# Antibody design against a Persephonella thioredoxin domain-containing protein

Target, possibly one domain of the protein: MVNVNKVVIELLYKNGCPACIDIIEMVKSILAELGDYSDSIDFVTLDLFKDNERVVELGMYKCPSLAINGTVHYVGTKPTKEELKNLIVCELSKLLDIKAENR

Starting antibody Fv: VH: QVQLQQSGAELMKPGASVKISCKATGYDVAEKFVAWVKQRPGHGLEWIGEIIAAFGVTNYNEKFKGKATFTADTSSNTAYMQLSSLTSEDSAVYYCARMRRALLKMDYWGQGTTLTVSS VL: DIQMTQTTSSLSASLGDRVTISCRASQDISNALNWYQQKPDGTVKLLIYYASKLGSGVPSRFSGSGSGTDYSLTISNLEQEDIATYFCQQAYKLPFTFGGGTKLEIK

In silico complex, binder last:
């Protein structure tokens, strides 16, 4: 279920959620640190009602919830920036390994 | 051809620090995890930790935190491990290896660097 | 930490023999198990990854099997160049850990 083109970060977002705002700023900061490699990363916010099918599919039942490549790592909590960057980099490293093997 | 070339043997006194190099050819060292492994008779092989320099991420085995420090110089395509406050227990052969995370393997290893710490 | 056990520390066999080296993990590692060969000069080479997949340039006389906690490396048609120490290693979770090694000698 690995997306061979992108690392996909999905955040269940709700207006008025301070933790959701904090996570968005963490992701922006991490993407800035990753430079051109951030071109391999998609960051998507999900709305409980507009994106209900995807939210249910992932098992995201509280804001904030955060998934990376379809695996939910946080439900109703937020990571530290260090934790989040490590998760993103692991998936990015896998993607780059797959691309190198296919050359 | 992928190769990892390590720096030569070191003879050190207790309390000193040493820096072991691991130069990669055939790929960009910054874009793969570089693992570091200790081999000491009677203790087998021990994973010290890893670095992926392009992303500024390091993971240390808890046993080696405060002992080992990983860095890399992307312009020279070289990874480094520094060992501090040397004791006789640091006498070992040290390897670097390329870690392929998607494939869960260390597919290329350096030739090893022998460190001897003696009074 | 996941403990990796190779109960046989040394093994002696004749050229042409089939030998099997065992490795046990202290918990299920879901086939995240590698085998490495260390020659007497210290050179280390990946033989098998993900329990059964052959490393690049590795002769087909090497094979890996097993699942869960129990894994094996098999060398068929033993050759002189196979004199080495063989290590298993789990790649399931950090810190990665190695078995104690099995030294293979030719009679």
């Amino acid at each position: 279920m690995v997306n061979v083109n992108k690392v996909v970060i999905e955040l269940l977002y709700k207006n008025g959620c301070p933790a959701c705002i904090d996570i968005i700023e963490m992701v922006k900061s991490i993407l800035a640190e990753l430079g051109d490699y951030s071109d391999s990363i998609d960051f998507v916010t999900l709305d409980l009602f507009k994106d209900n099918e995807r939210v249910v599919e992932l098992g995201m039942y509280k804001c904030p919830s955060l998934a990376i490549n379809g695996t939910v790592h946080y439900v109703g909590t937020k990571p530290t920036k260090e934790e989040l960057k490590n998760l993103i980099v692991c998936e990015l490293s896998k993607l780059l390994d797959i691309k190198a093997e296919n050359r | 051809q992928v190769q990892l070339q390590q720096s030569g043997a070191e003879l050190m006194k207790p309390g000193a620090s040493v820096k072991i190099s691991c130069k990669a050819t055939g790929y960009d060292v910054a874009e793969k995890f570089v693992a570091w492994v200790k081999q000491r008779p009677g203790h087998g092989l021990e994973w010290i930790g890893e670095i992926i320099a392009a992303f500024g991420v390091t993971n240390y085995n808890e046993k080696f935190k405060g002992k080992a420090t990983f860095t890399a110089d992307t312009s020279s395509n070289t990874a480094y491990m520094q060992l501090s406050s040397l004791t006789s227990e640091d006498s070992a052969v040290y390897y670097c290896a390329r870690m392929r995370r998607a494939l869960l393997k260390m597919d290329y290893w350096g030739q090893g660097t022998t460190l001897t710490v003696s009074s | 930490d996941i403990q990796m056990t190779q109960t046989t520390s040394s093994l002696s066999a004749s050229l042409g023999d089939r030998v099997t080296i065992s490795c046990r993990a202290s918990q299920d590692i879901s086939n995240a198990l590698n085998w490495y060969q260390q020659k007497p000069d210290g050179t280390v080479k990946l033989l098998i990854y993900y329990a059964s997949k052959l490393g690049s340039g590795v002769p087909s006389r090497f094979s890996g099997s097993g699942s869960g906690t129990d894994y094996s490396l098999t060398i068929s048609n033993l050759e002189q160049e196979d004199i080495a120490t063989y290590f298993c290693q789990q790649a399931y979770k950090l810190p990665f850990t190695f078995g104690g090694g099995t030294k293979l000698e030719i009679k």

All structures and binding effects described here are computed, and none is measured.

## CDR-L3 and the heavy-chain loops

Q: Step 1 makes the change L:Lys93Gln in CDR-L3. What happens? (H: and L: mark the heavy and light chains, each numbered sequentially; target residues have no prefix.)

A: Predicted binding is about the same. Neither version docks convincingly, so no contacts explain why removing this charge matters so little. The starting design remains the template, meaning the best design so far.

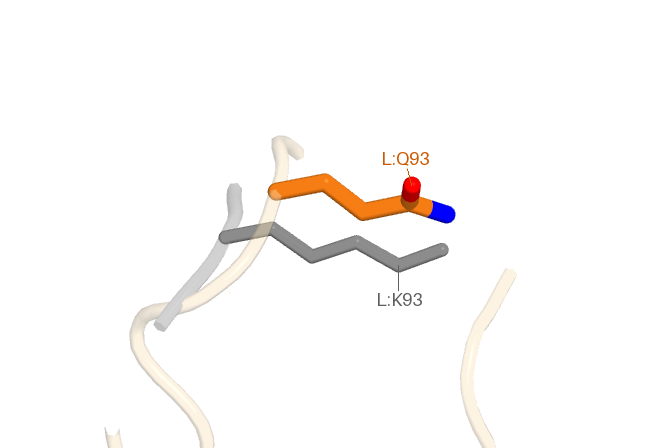
L:Lys93Gln, with no target residue near enough to draw; close-ups show old side chains gray, new ones orange and target residues blue. The close-ups each come from a single predicted structure, whose polar contacts are dashed; the text goes by what most predictions agree on, which may be fewer bonds.

Q: How does H:Phe55Val, in CDR-H2, fare in step 2?

A: It underperforms in silico and is dropped. Valine offers less hydrophobic surface and branches beside the backbone, but without a reliable pose for either design, the cause is uncertain.

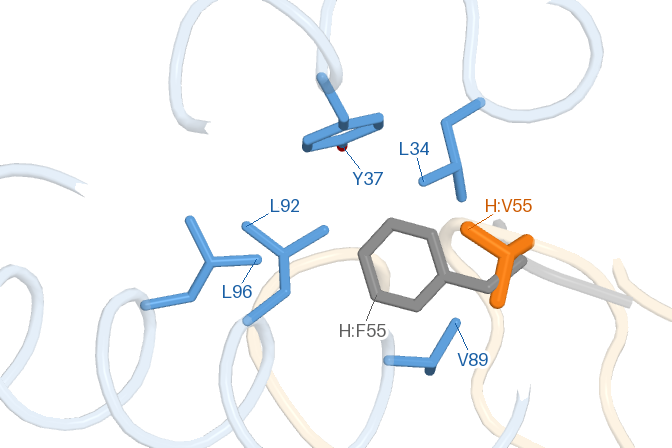
H:Phe55Val with target Leu34, Tyr37, Val89, Leu92 and Leu96.

Q: Step 3 puts a ring into CDR-H3 with H:Leu103Phe. What follows?

A: A predicted loss, so leucine stays. The binding position is unresolved before and after, leaving no contacts to interpret.

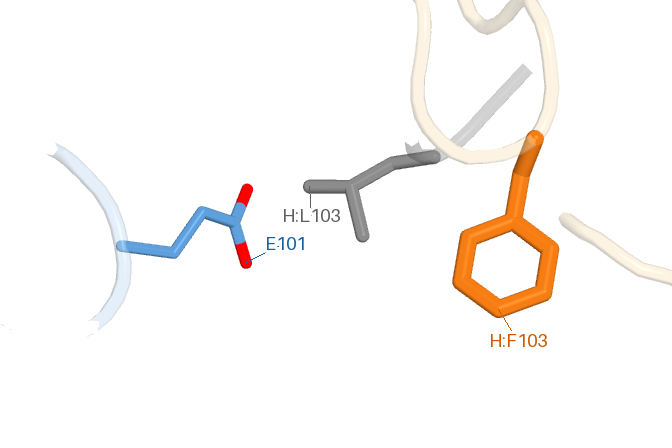
H:Leu103Phe with target Glu101.

Q: What does H:Arg100Asn, also in CDR-H3, do in step 4?

A: It brings a predicted gain and enters the template. A credible pose emerges, with H:Asn100 resting against Asp97 and hydrogen bonding to Glu101. Although these neighbors are acidic, a smaller, neutral side chain seems to fit better than arginine.

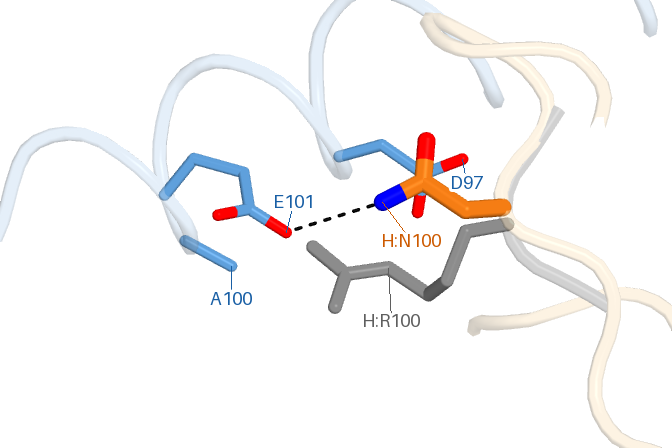
H:Arg100Asn with target Asp97, Ala100 and Glu101.

## CDR-H1 along the target helix

Q: Step 5 tries H:Lys32Phe. How does it compare?

A: Predicted binding is much weaker, and lysine is retained. H:Lys32 forms a salt bridge with Asp97, which an uncharged ring cannot supply. The variant has no dependable pose, suggesting that this charge pair helps anchor the antibody.

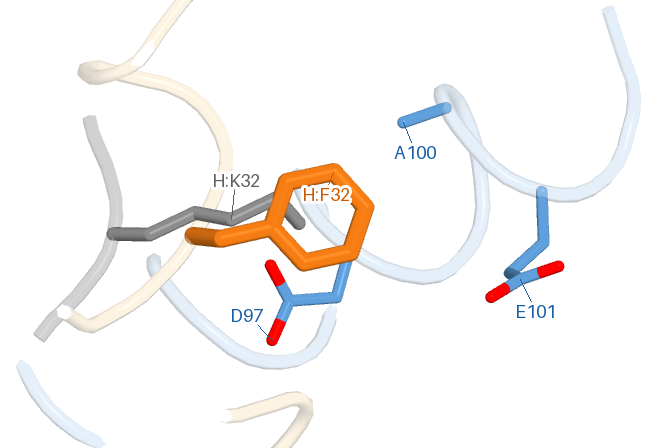
H:Lys32Phe with target Asp97, Ala100 and Glu101.

Q: What comes of H:Phe33Trp, next door, in step 6?

A: It outperforms the template by a wide margin in silico and is carried forward. Phenylalanine lies against Ser93, whereas tryptophan also reaches Val89 and adds a hydrogen bond to Ser93. Its larger ring system and indole NH probably suit this partly polar surface, outweighing the packing that H:Arg101 loses on Ser93.

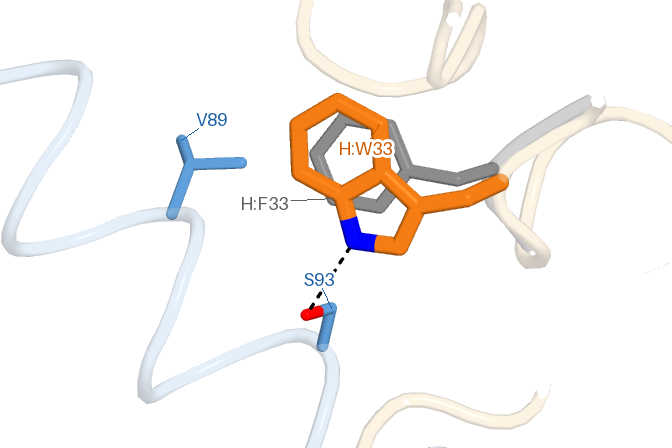
H:Phe33Trp with target Val89 and Ser93.

## CDR-H3 around target Lys94 and Asp97

Q: Step 7 introduces H:Arg101Trp. What is the result?

A: A large predicted loss. The template's arginine lies against Lys94 and makes a backbone hydrogen bond to Asp97. With the bulky, rigid tryptophan, the complex has no trustworthy pose, so arginine stays.

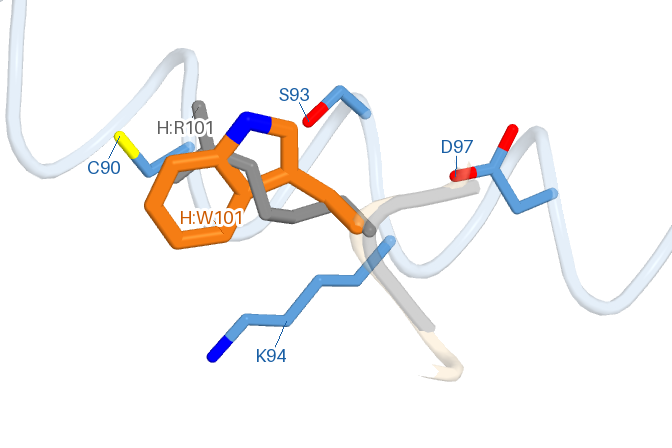
H:Arg101Trp with target Cys90, Ser93, Lys94 and Asp97.

Q: And H:Arg101Gln in step 8?

A: It underperforms badly in silico and is discarded. Glutamine is flexible and polar, yet docking again becomes uncertain, so excess bulk cannot be the whole explanation at this position.

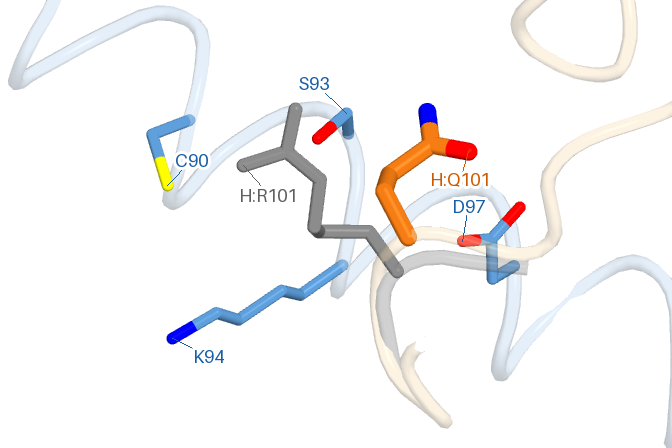
H:Arg101Gln laid onto the earlier design's pose, with target Cys90, Ser93, Lys94 and Asp97.

Q: Step 9 shortens the same side chain with H:Arg101Ser. How does it do?

A: Predicted binding is far weaker, again without a settled pose. All three replacements lack arginine's positive charge and long, slender shape, either of which may matter. The template stands.

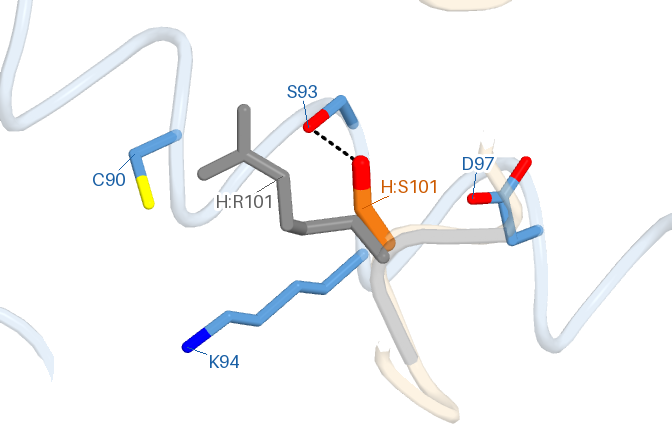
H:Arg101Ser with target Cys90, Ser93, Lys94 and Asp97.

Q: What does swapping isomers, H:Leu103Ile, do in step 10?

A: It causes a large predicted loss and is dropped. Leucine only grazes Glu101, and isoleucine makes no lasting target contact. So small a difference hardly explains the result. Since phenylalanine also falls short here, leucine's particular shape may support the loop.

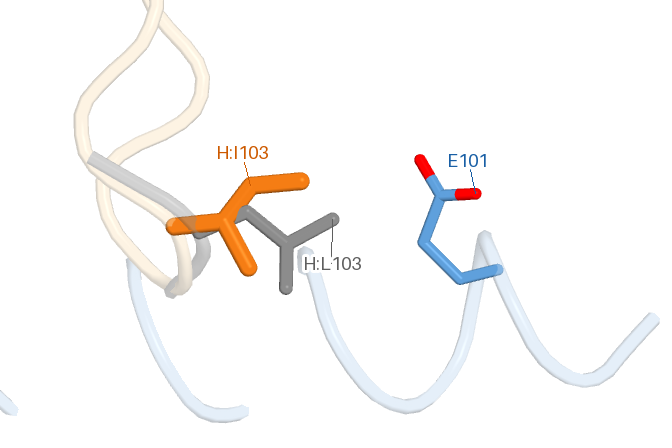
H:Leu103Ile with target Glu101.

Q: How does H:Met99Phe fare in step 11?

A: Predicted binding is stronger, and this becomes the template. Methionine just brushes Asp97, while phenylalanine has no consistent contact with the target. The benefit may be indirect, perhaps from the ring bracing CDR-H3.

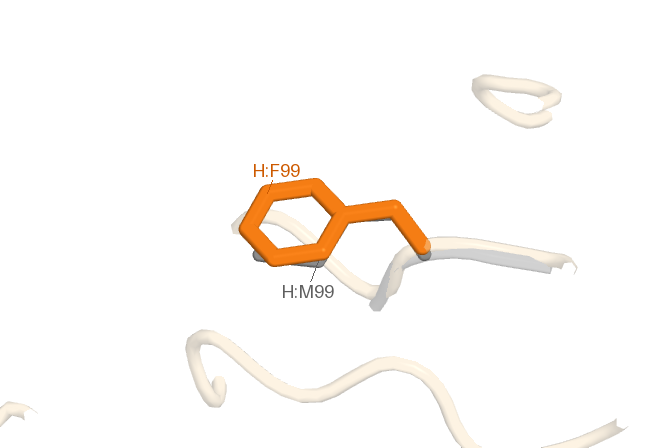
H:Met99Phe, with no target residue near enough to draw.

Q: Step 12 tests H:Arg101Tyr on this template. What happens?

A: The predicted loss is large, so arginine is kept. Tyrosine preserves the packing, which now covers Cys90 and Lys94, and the backbone hydrogen bond to Asp97. However, neighboring H:Ala102 loses its own backbone hydrogen bond to Asp97. Arginine may help position the loop in a way that none of its replacements can.

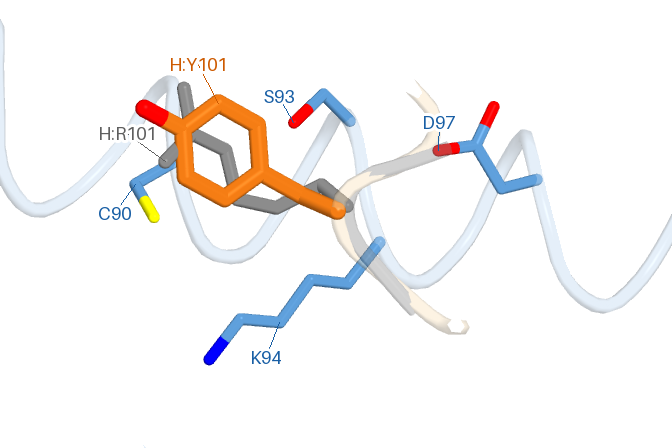
H:Arg101Tyr with target Cys90, Ser93, Lys94 and Asp97.

## The CDR-H2 patch and the Asp97 region

Q: Step 13 adds a hydroxyl in CDR-H2 with H:Phe55Tyr. What is its effect?

A: The variant heavily underperforms in silico and is set aside. Phenylalanine nestles among Leu34, Tyr37, Val89, Leu92 and Leu96, with a backbone hydrogen bond to Lys85. Tyrosine keeps all but Leu96, while packing also disappears between H:Glu31 and Tyr37 and between H:Arg101 and Cys90. The hydroxyl probably fits this hydrophobic patch poorly and shifts the antibody.

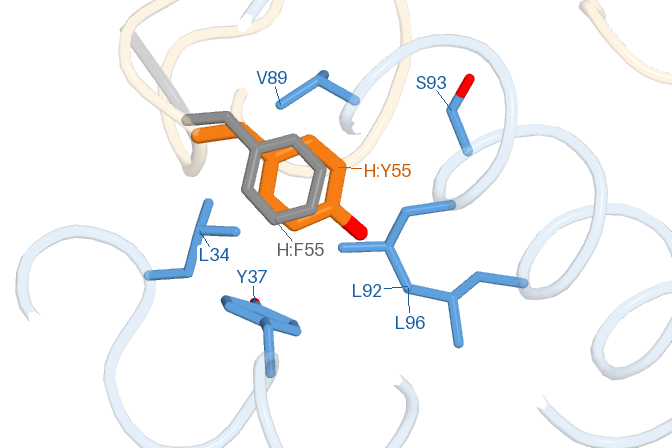
H:Phe55Tyr with target Leu34, Tyr37, Val89, Leu92, Ser93 and Leu96.

Q: What about H:Lys32Arg, in CDR-H1, in step 14?

A: Predicted binding is essentially unchanged, and lysine stays. Both residues form the salt bridge with Asp97. Taken with step 5, this suggests that positive charge is what counts.

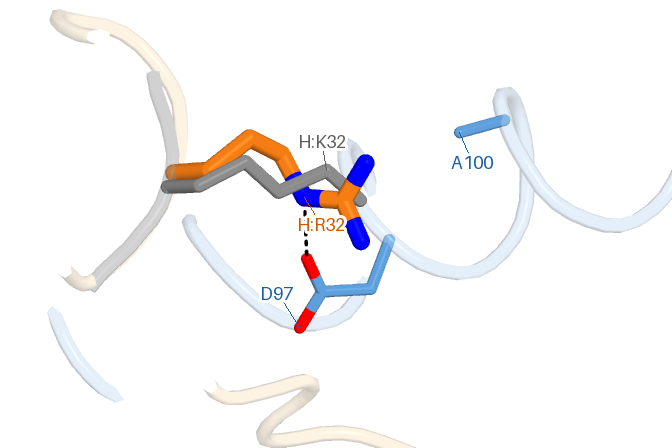
H:Lys32Arg with target Asp97 and Ala100.

Q: Step 15 tries H:Phe55Ile. Where does that lead?

A: To a large predicted loss, so phenylalanine remains. Its extensive contacts give way to uncertain docking. Isoleucine, like valine in step 2, is hydrophobic but branches at the beta carbon, a shape that may fit the patch or the loop poorly.

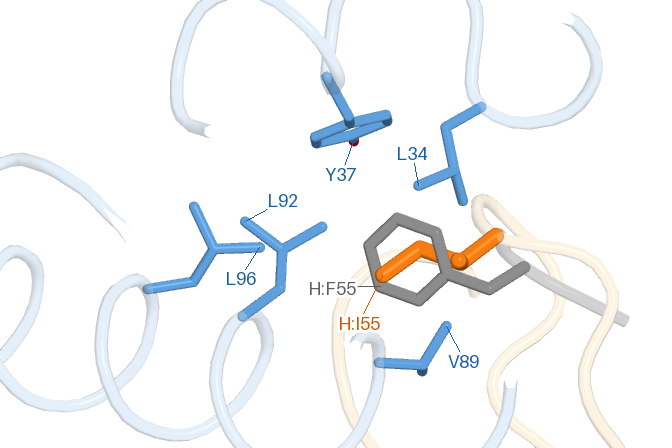
H:Phe55Ile with target Leu34, Tyr37, Val89, Leu92 and Leu96.

Q: What does the adjacent change H:Gly56Ser do in step 16?

A: It comes out level in silico and is not adopted. Glycine makes no stable target contact, and serine only skims Lys85. There appears to be room for a small side chain, but little for it to grip.

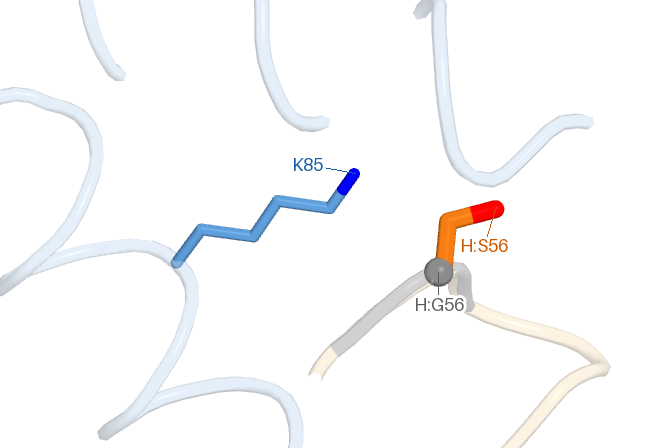
H:Gly56Ser with target Lys85.

Q: Step 17 makes H:Asn100Leu in CDR-H3. How does it compare?

A: There is no clear predicted gain or loss, so asparagine stays. Leucine still rests on Asp97 but cannot hydrogen bond to Glu101. Meanwhile, H:Trp33 takes over from H:Arg101 in packing against Cys90, and H:Ala102 gains packing on Asp97. The hydrogen bond seems dispensable, or is offset by these adjustments.

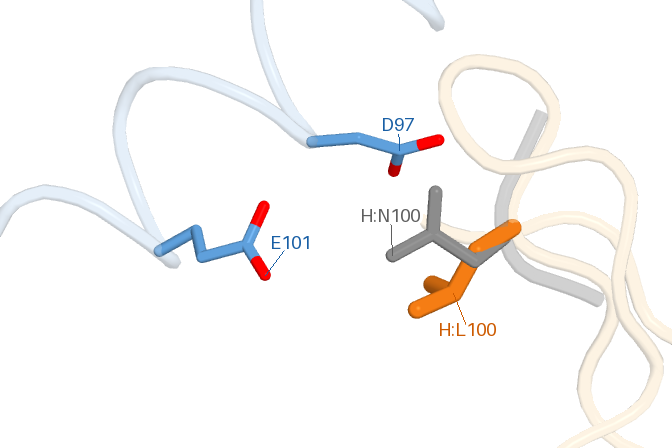
H:Asn100Leu with target Asp97 and Glu101.

Q: What happens with H:Phe55Leu in step 18?

A: It matches the template in silico without replacing it. Leucine keeps all of phenylalanine's packing partners and adds Ser93, though the backbone hydrogen bond to Lys85 goes. An aromatic ring thus appears optional, provided the side chain is nonpolar and branches farther out than valine or isoleucine.

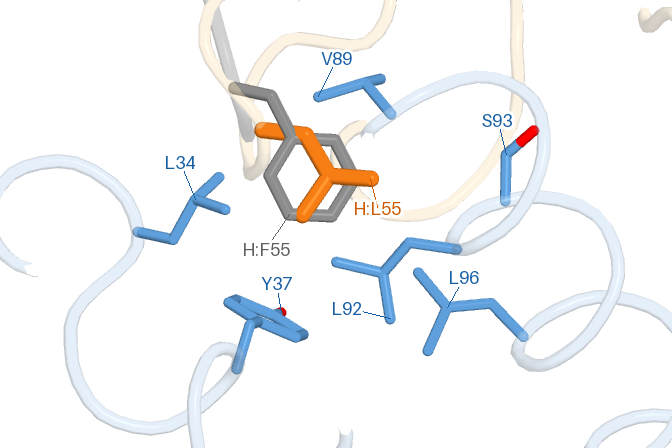
H:Phe55Leu with target Leu34, Tyr37, Val89, Leu92, Ser93 and Leu96.

## What the target wants

The best design overall is the template from step 11, combining H:Arg100Asn, H:Phe33Trp and H:Met99Phe. It far outperforms the start in silico, and its interface is predicted with confidence.

Its sequence: VH: QVQLQQSGAELMKPGASVKISCKATGYDVAEKWVAWVKQRPGHGLEWIGEIIAAFGVTNYNEKFKGKATFTADTSSNTAYMQLSSLTSEDSAVYYCARFNRALLKMDYWGQGTTLTVSS VL: DIQMTQTTSSLSASLGDRVTISCRASQDISNALNWYQQKPDGTVKLLIYYASKLGSGVPSRFSGSGSGTDYSLTISNLEQEDIATYFCQQAYKLPFTFGGGTKLEIK

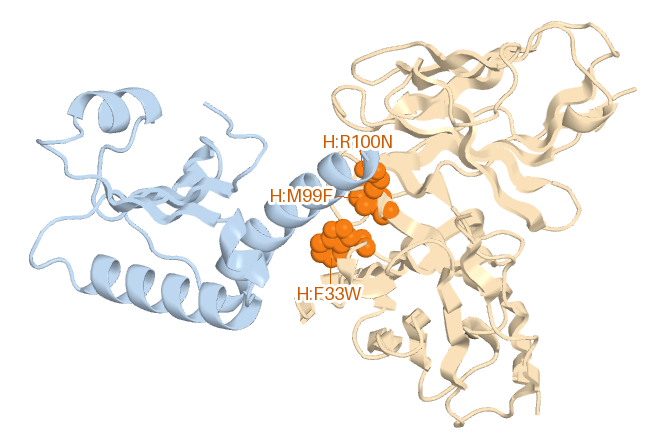
The whole final complex, target pale blue and antibody pale orange, with side chains that differ from the start as orange spheres.

The modelled interface joins the three heavy-chain loops to a helical surface. For the hydrophobic patch of Leu34, Tyr37, Val89, Leu92 and Leu96, the predictions favor phenylalanine or leucine at H:55. They favor tryptophan at H:33 against Val89 and Ser93, and lysine or arginine at H:32 to pair with Asp97.

In CDR-H3, they favor arginine at H:101 against Cys90 and Lys94, a neutral, medium-sized asparagine or leucine at H:100, leucine at H:103 beside Glu101, and phenylalanine at H:99, probably as indirect support. Further contacts, untested by any change, link H:Glu31 to Tyr37, H:Val57 to Lys85, Asn86 and Val89, H:Asn59 to Asn86, and H:Ala102 to Lys94, Asp97 and Ile98.

The predictions argue against tyrosine or beta-branched residues at H:55, removing the charge at H:32, arginine at H:100, and replacing H:Arg101 or H:Leu103.